The nanobody in this study covered a mostly helical surface on an AcrR-family DNA-binding transcriptional regulator from Arcanobacterium. The surface mixed charged side chains with hydrophobic ones and included an adjoining loop. All structures and outcomes here came from computer prediction, and none was confirmed by experiment.

Target sequence: MVKQARSMQTRKSILDATHRVIIRDGASKITVSAITAEADITRSLFYHYFATKEEVVEALLDYVIDEFLEELEEWNNAREPGNIEKALDEATVLMRKILHEDGPFATSLAHDANAQLYLVFIDRAARRIALYISETTVQDYEKRHSISISHINETLYILLTGLAALIRSNPEISNEKIARIIAETLHLHTHFI

Starting nanobody: QVQLQESGGGLVQAGGSLRLSCAVSGITISKYIMYWYRQAPGKQRELVAIIFKSGSTGYADSAKGRFTISRDNTKNTVYLQMDNLKPEDTAVYYCNARRVLSNYWGQGTQVTVSS

Computed backbone of the complex, before any changes:
């Protein structure tokens, strides 16, 4: 339907404009006025899609998390099955990338200017990643090993949020130590040590 | 295995035009936000232009109105059309492709604008 396609394109245009404002000016500069100027739209049209700037930021973060899960799925499908040590090493690298390397917002998520983005992103991402892992990766691992964790989804959420905080506060922590924490917490069979 | 190869740089007189190309292999650019950056001697690398997966674009103030970023997903190539070039546009220009977990850079192409 032409109207539905145009409406979805307009909503996406607002998300892209919000994304450009963050890249150029930082998250602290997000206002309805900045977004509408960037998107070249009226405030009335903006309010048709979003009630507040907070809603558009949350929608943008959900879109970024969708992109992340797509990349994570591609990584998971391409990795070598049964090589848990390599998988943990790669997962550790990916987690550090999200936090400390320049990413979709031009600066690292751990940067102080991104504190609001960090808080919203980590909670929403950890919930979705924990669910993804519990429904896919855990089940594949259990085909060859046993996992004796009755609340694996909640354990993964706690682990993801805790590791994010640890890496953010102690960026010097080694990848080997992070991988060992993951393996010990989830009772994984590895030979890291 | 992933390669971003810039081309189209060179020497041009002020007021002239150049078209930069970034030919990409090893990834599908339709999944990426594409960027052009530049770096002049002794200066930090700076964003010039950005093009989103949707086709929406953004430009640095120094580029706005003179430069146009575009993409051709079927040729897996990104372009930067540079018009009304000025000596201060002299720099190495870099193509950059980003996703959430992926960030790839080209080797750069020299643009020199003589007065």
């Amino acid at each position: 339907m032409v109207k539905q396609a145009r409406s979805m394109q307009t909503r996406k245009s607002i998300l892209d404009a919000t994304h450009r404002v963050i890249i150029r000016d930082g998250a602290s500069k997000i206002t309805v006025s900045a977004i509408t100027a960037e998107a070249d739209i009226t405030r009335s049209l903006f309010y048709h899609y979003f009630a507040t700037k907070e809603e558009v930021v949350e929608a943008l973060l959900d879109y970024v998390i969708d992109e992340f899960l797509e990349e994570l799925e591609e990584w998971n499908n391409a990795r070598e099955p049964g090589n848990i040590e390599k998988a943990l090493d790669e997962a550790t690298v990916l987690m550090r990338k999200i936090l400390h390397e320049d990413g979709p917002f031009a600066t690292s998520l751990a940067h102080d200017a991104n504190a609001q983005l960090y808080l919203v992103f980590i909670d929403r991402a950890a919930r979705r990643i924990a669910l993804y892992i519990s429904e896919t990766t855990v089940q594949d691992y259990e085909k060859r090993h046993s996992i004796s964790i009755s609340h694996i989804n909640e354990t993964l959420y706690i682990l993801l949020t805790g590791l994010a905080a640890l890496i953010r506060s102690n960026p010097e922590i080694s990848n080997e130590k992070i991988a060992r924490i993951i393996a010990e917490t989830l009772h994984l069979h590895t030979h890291f040590i | 295995q992933v390669q971003l190869q810039e081309s189209g740089g060179g020497l041009v007189q002020a007021g002239g035009s150049l078209r930069l190309s970034c030919a990409v292999s090893g990834i599908t650019i339709s999944k990426y936000i594409m960027y052009w950056y530049r770096q002049a001697p002794g200066k930090q690398r700076e964003l010039v232009a950005i093009i989103f997966k949707s086709g929406s674009t953004g430009y640095a103030d120094s580029a706005k109105g003179r430069f146009t970023i575009s993409r051709d997903n079927t040729k897996n190539t990104v372009y930067l059309q540079m018009d009304n070039l000025k000596p201060e546009d002299t720099a190495v220009y870099y193509c950059n492709a980003r996703r959430v977990l992926s960030n790839y850079w080209g080797q750069g192409t020299q643009v020199t604008v003589s007065s």

Residues are numbered sequentially along each chain, without an antibody scheme, and every mutation was in the nanobody. At the start, CDR2 lay against target Asp16, His19 and Arg20, while CDR3 met target Phe68, Glu71, Leu94 and Ile98. This design was the first lead.

## Round 1: positions 28 and 53

Threonine 28 to aspartate and lysine 53 to arginine left predicted binding essentially unchanged. Position 28, in CDR1, had no stable contact either way. In CDR2, Arg53 kept lysine's salt bridge to target Glu67 and added one to Glu70, without evident benefit. Neither mutation was kept.

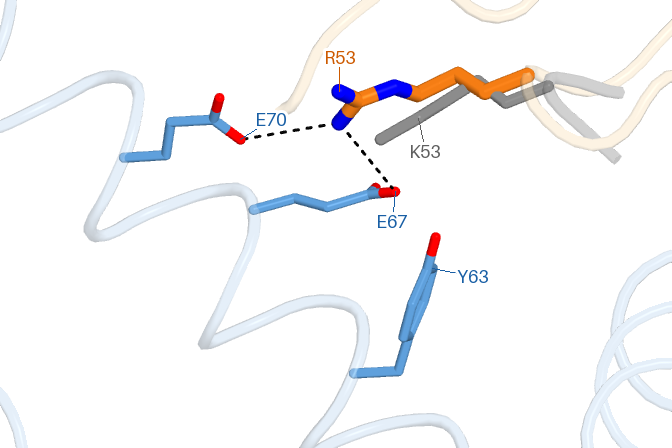
Lysine 53 to arginine near target Glu67 and Glu70, with the old side chain gray, the new one orange and target residues blue. The close-ups each come from a single predicted structure, whose polar contacts are dashed; some don't hold up in repeat predictions, and the text doesn't count them.

## Round 2: positions 56 and 57

With serine 56 to glutamate and threonine 57 to histidine, the design underperformed in silico and was dropped. Ser56 had hydrogen-bonded to target Asp16 and Arg20. Glutamate bonded to target Ser13 and paired with Arg20, but brought negative charge close to Asp16, a plausible cost. Position 57 only grazed Arg20 in either form.

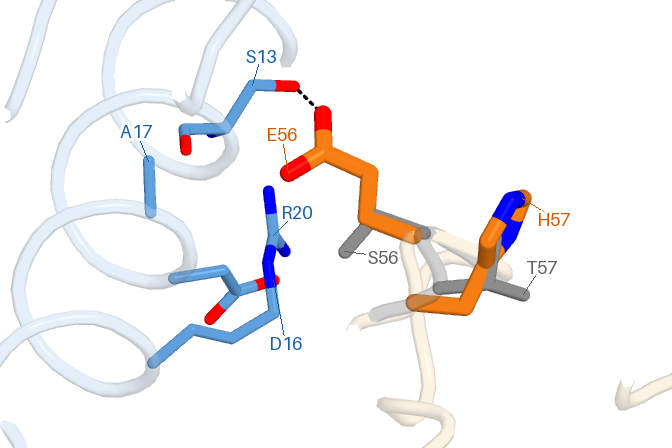
Serine 56 to glutamate and threonine 57 to histidine, with target Ser13, Asp16 and Arg20.

## Round 3: positions 56, 98 and 100

Serine 56 to glutamate, arginine 98 to tyrosine and valine 100 to alanine produced a large predicted loss and were discarded. No reliable binding arrangement emerged. In the current lead, Arg98 hydrogen-bonded to the backbone of target Gly103, and Val100 rested on target Glu67 and Phe68. Alanine offers less packing surface, but no single mutation could be blamed.

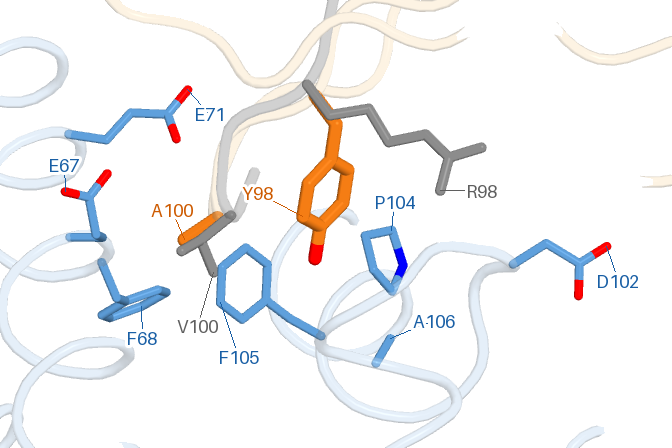
Valine 100 to alanine and arginine 98 to tyrosine, with target Phe68, Glu71 and Pro104.

## Round 4: position 35

Tyrosine 35 to leucine, in CDR1, came out ahead in the prediction and became the current lead. Both side chains merely brushed target Ile23, so the benefit was probably indirect. Nanobody Leu47 and Ile50 now packed against target Arg24 and Arg20, respectively, and Arg98 bonded to the backbone of target Asp102, although Leu101 lost a backbone bond to target Lys97. Removing the ring may have let neighbours settle closer.

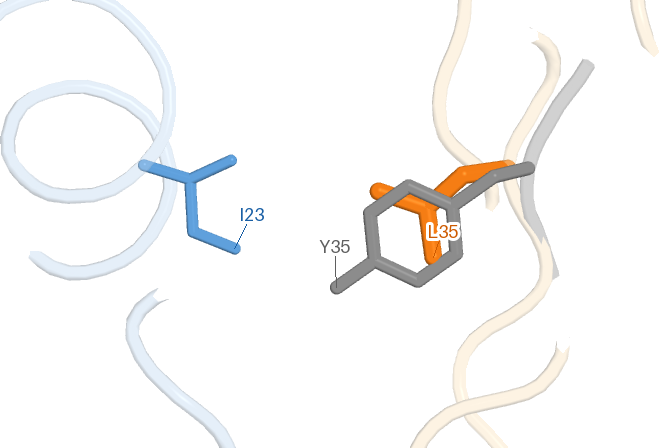
Tyrosine 35 to leucine beside target Ile23.

## Round 5: positions 52 and 56

The variant carrying phenylalanine 52 to tyrosine and serine 56 to lysine was predicted to bind much more weakly and was set aside. Phe52 had covered target Asp16, His19 and Arg20, whereas tyrosine engaged only Asp16. Lys56 lost serine's hydrogen bond to Arg20. Long side chains of either charge may fit poorly at 56, though neither was tested alone.

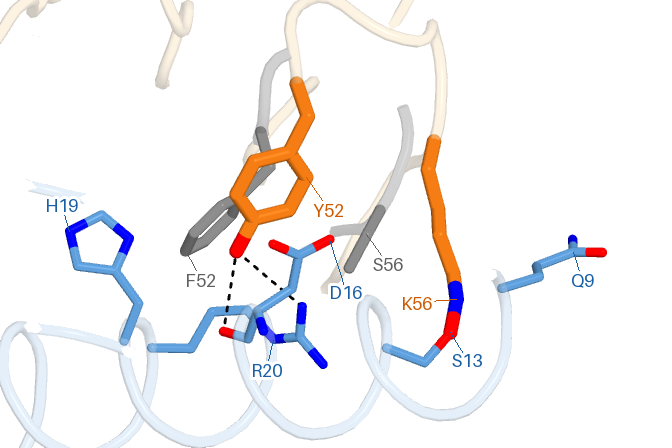
Phenylalanine 52 to tyrosine and serine 56 to lysine, with target Asp16, His19 and Arg20.

## Round 6: position 33

Isoleucine 33 to valine fell far behind in the prediction, so isoleucine stayed. This CDR1 residue lost a faint contact with target His19, and nanobody Leu47 slipped off target Arg24. These small shifts did not explain so large an effect.

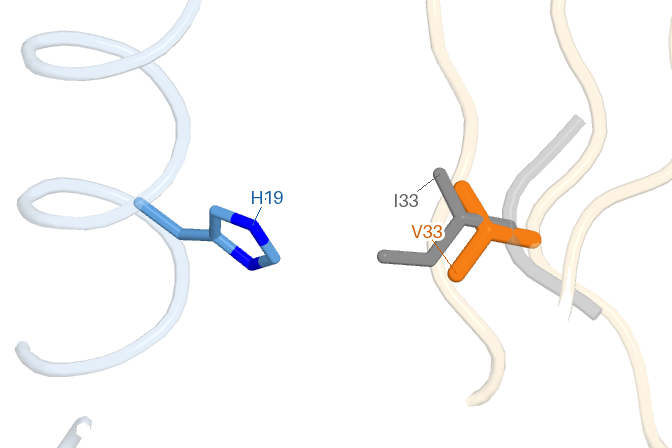
Isoleucine 33 to valine near target His19.

## Round 7: positions 53, 99 and 101

Lysine 53 to arginine, arginine 99 to tyrosine and leucine 101 to phenylalanine were rejected after a steep predicted loss. The complex could not be modelled with confidence. Arg99 had formed salt bridges with target Glu71 and Glu74, which neutral tyrosine cannot do. Leu101 had nestled among target Phe68, Leu94 and Ile98, where a rigid ring might not fit.

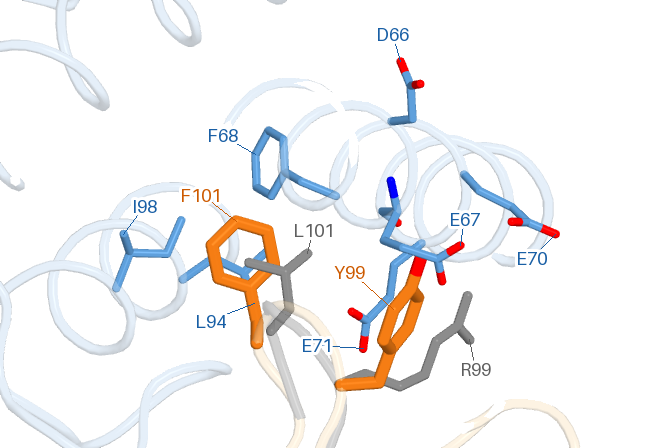
Leucine 101 to phenylalanine and arginine 99 to tyrosine, overlaid on the earlier design's pose, with target Phe68, Glu71 and Leu94.

## Round 8: positions 50 and 57

Isoleucine 50 to phenylalanine and threonine 57 to glutamine gave a predicted gain, and both entered the current lead. Phe50 packed against target Arg20 and Ile23, as isoleucine had, and nanobody Phe52 now reached Ile23 too. Gln57 remained marginal. The broader ring may have covered this patch better, but the mutations were not separated here.

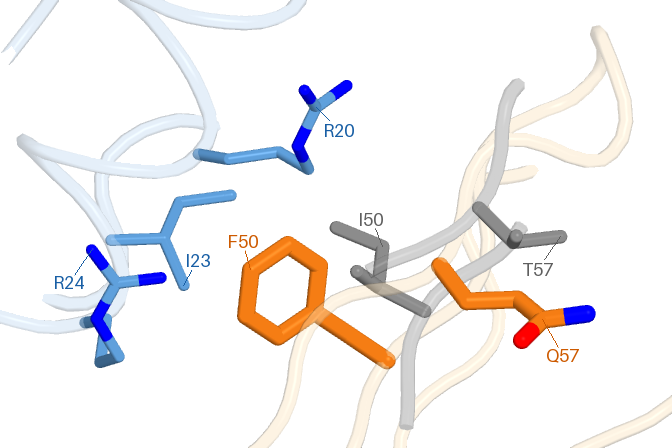
Isoleucine 50 to phenylalanine and threonine 57 to glutamine, with target Arg20, Ile23 and Arg24.

## Round 9: positions 53 and 101

Lysine 53 to arginine with leucine 101 to isoleucine made little difference in silico, and the current lead stood. Arg53 paired with target Glu70 instead of Glu67. Ile101 traded packing on target Ile98 for Lys97 but kept Phe68, Leu94 and the backbone bond to Glu71, suggesting that the site tolerated a similar aliphatic shape.

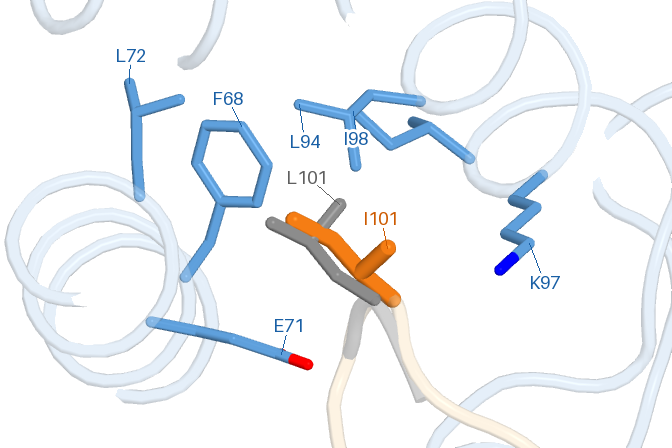
Leucine 101 to isoleucine among target Phe68, Leu94, Lys97 and Ile98.

## Round 10: positions 50, 53 and 101

Combining phenylalanine 50 to tryptophan, lysine 53 to tyrosine and leucine 101 to valine gave a design expected to be a far weaker binder, which was abandoned. It had no dependable modelled arrangement. Added bulk beside target Ile23, lost charge near target Glu67 and a shorter side chain against target Leu94 were all possible causes.

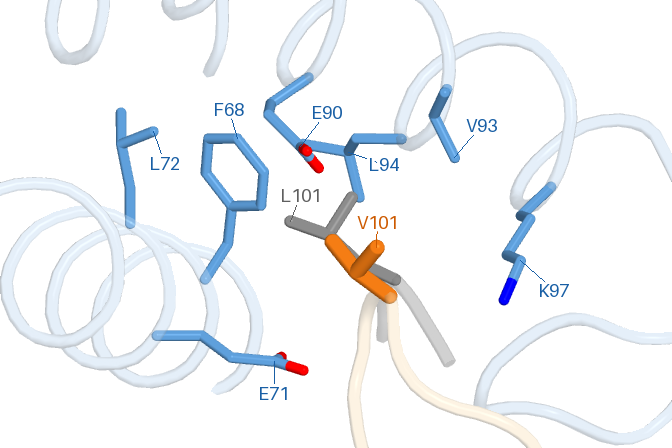
Leucine 101 to valine, with target Phe68, Glu71 and Leu94.

## Round 11: positions 50, 53 and 98

Phenylalanine 50 to isoleucine, lysine 53 to arginine and arginine 98 to lysine came out behind in the prediction and were not retained. Ile50 held target Arg20 but lost Ile23, as did nanobody Leu47 and Phe52. Lys98 lacked arginine's packing on target Asp102 and Gly103 and its bond to the Gly103 backbone. These losses apparently outweighed Arg53's bridges to target Glu67 and Glu70.

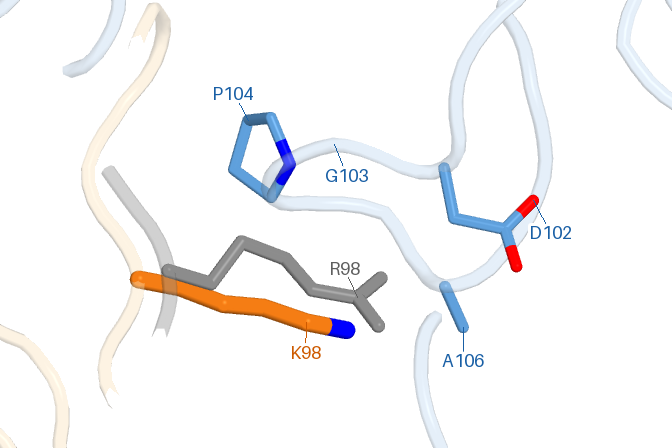
Arginine 98 to lysine beside target Asp102, Gly103 and Ala106.

## Round 12: positions 52, 98 and 101

Phenylalanine 52 to leucine, arginine 98 to glutamine and leucine 101 to isoleucine roughly tied with the current lead in silico and did not replace it. Leu52 retained only target Asp16 and His19, Gln98 shifted to target Pro104, and Ile101 behaved as before. New packing by nanobody Ile33 and Val100 against target Phe105 may have offset the lost contacts.

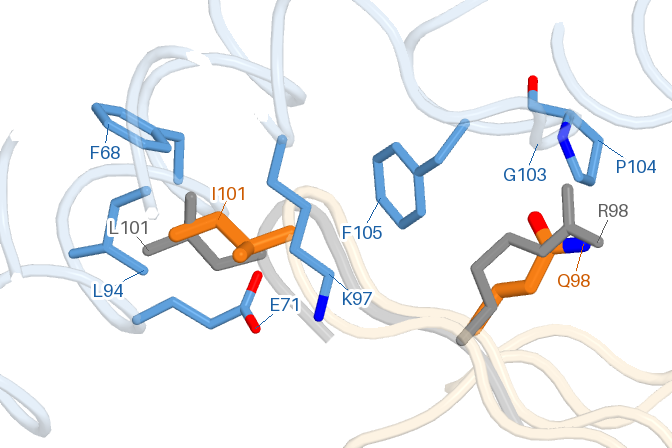
Leucine 101 to isoleucine and arginine 98 to glutamine, with target Phe68, Leu94, Pro104 and Phe105.

## Round 13: position 31

Lysine 31 to asparagine was about neutral in the prediction, and lysine remained. The mutation removed a CDR1 salt bridge to target Glu74, which therefore seemed to contribute little. Water often competes effectively with such charge pairs.

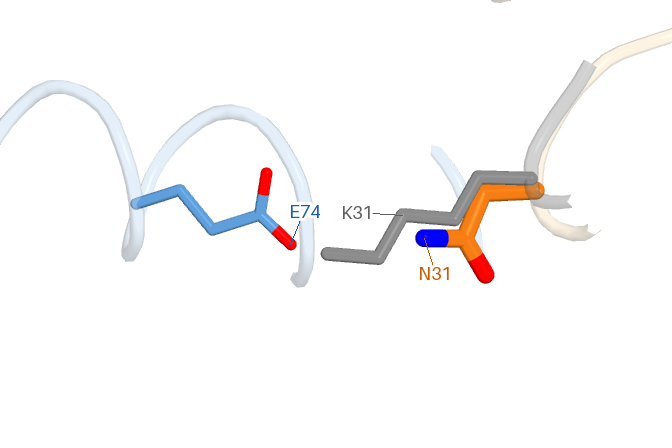
Lysine 31 to asparagine near target Glu74.

## Round 14: positions 52 and 58

Predicted binding held level after phenylalanine 52 to isoleucine and glycine 58 to serine, so neither was adopted. Ile52 kept target Asp16 and Arg20 but gave up His19 and Ile23. Where glycine had hardly reached the target, Ser58 packed against Arg20 and hydrogen-bonded to Arg24. Gains and losses may have cancelled.

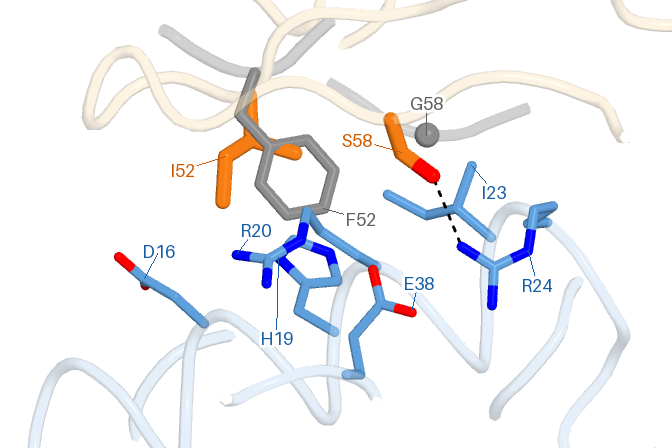
Phenylalanine 52 to isoleucine and glycine 58 to serine, with target Asp16, His19, Arg20 and Arg24.

## Round 15: positions 52, 53 and 100

With phenylalanine 52 to leucine, lysine 53 to arginine and valine 100 to phenylalanine, the design was predicted to bind more tightly and became the current lead. Leu52 sat on target Asp16 and His19, and Arg53 paired with target Glu70. Val100 had packed only against target Phe68, whereas phenylalanine also reached Val64, Ile98, Pro104, Leu109 and Phe121, while keeping the backbone bond to Glu71. Filling this hydrophobic pocket was the likeliest explanation, since the other two mutations had appeared in neutral variants, but Phe100 was never tested alone.

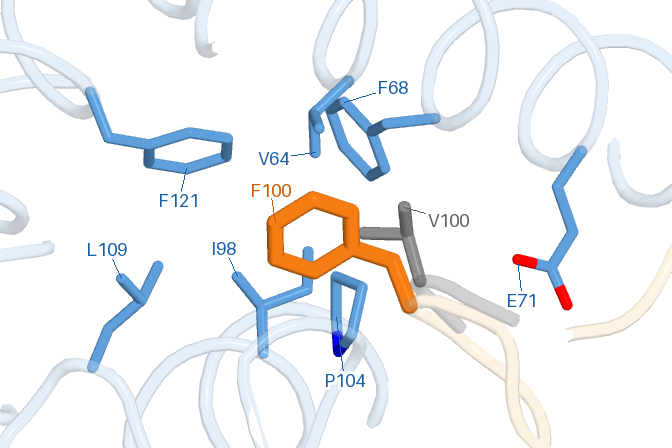
Valine 100 to phenylalanine among target Val64, Phe68, Ile98, Pro104, Leu109 and Phe121.

## What the target wanted

The round 15 design was the best overall and was expected to be a much stronger binder than the start. It carried Leu35, Phe50, Leu52, Arg53, Gln57 and Phe100.

Final nanobody: QVQLQESGGGLVQAGGSLRLSCAVSGITISKYIMLWYRQAPGKQRELVAFILRSGSQGYADSAKGRFTISRDNTKNTVYLQMDNLKPEDTAVYYCNARRFLSNYWGQGTQVTVSS

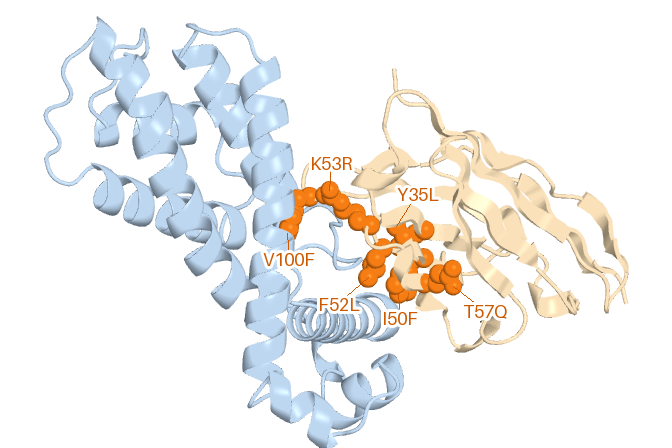
The final complex, with the target pale blue, the nanobody pale orange and side chains that differ from the start as orange spheres.

The predictions favored a hydrophobic CDR3 anchor around target Phe68, with an aromatic ring at nanobody position 100 and leucine or isoleucine at 101. Target Glu71 hydrogen-bonded to the backbone of nanobody residues 100 to 102, while positive side chains at 53 and 99 complemented the surrounding glutamates.

Against the helix bearing target Asp16, Arg20 and Ile23, the predictions favored phenylalanine at 50, a nonpolar residue at 52 and small hydrogen-bonding serines at 54 and 56. Leucine was preferred to tyrosine at 35.

The clearest thing to avoid was shortening nanobody Ile33 to valine. Long charged residues at 56, tyrosine at 52, 53, 98 or 99, lysine at 98, tryptophan at 50, alanine at 100, and valine or phenylalanine at 101 also accompanied predicted losses, though only in combination with other mutations.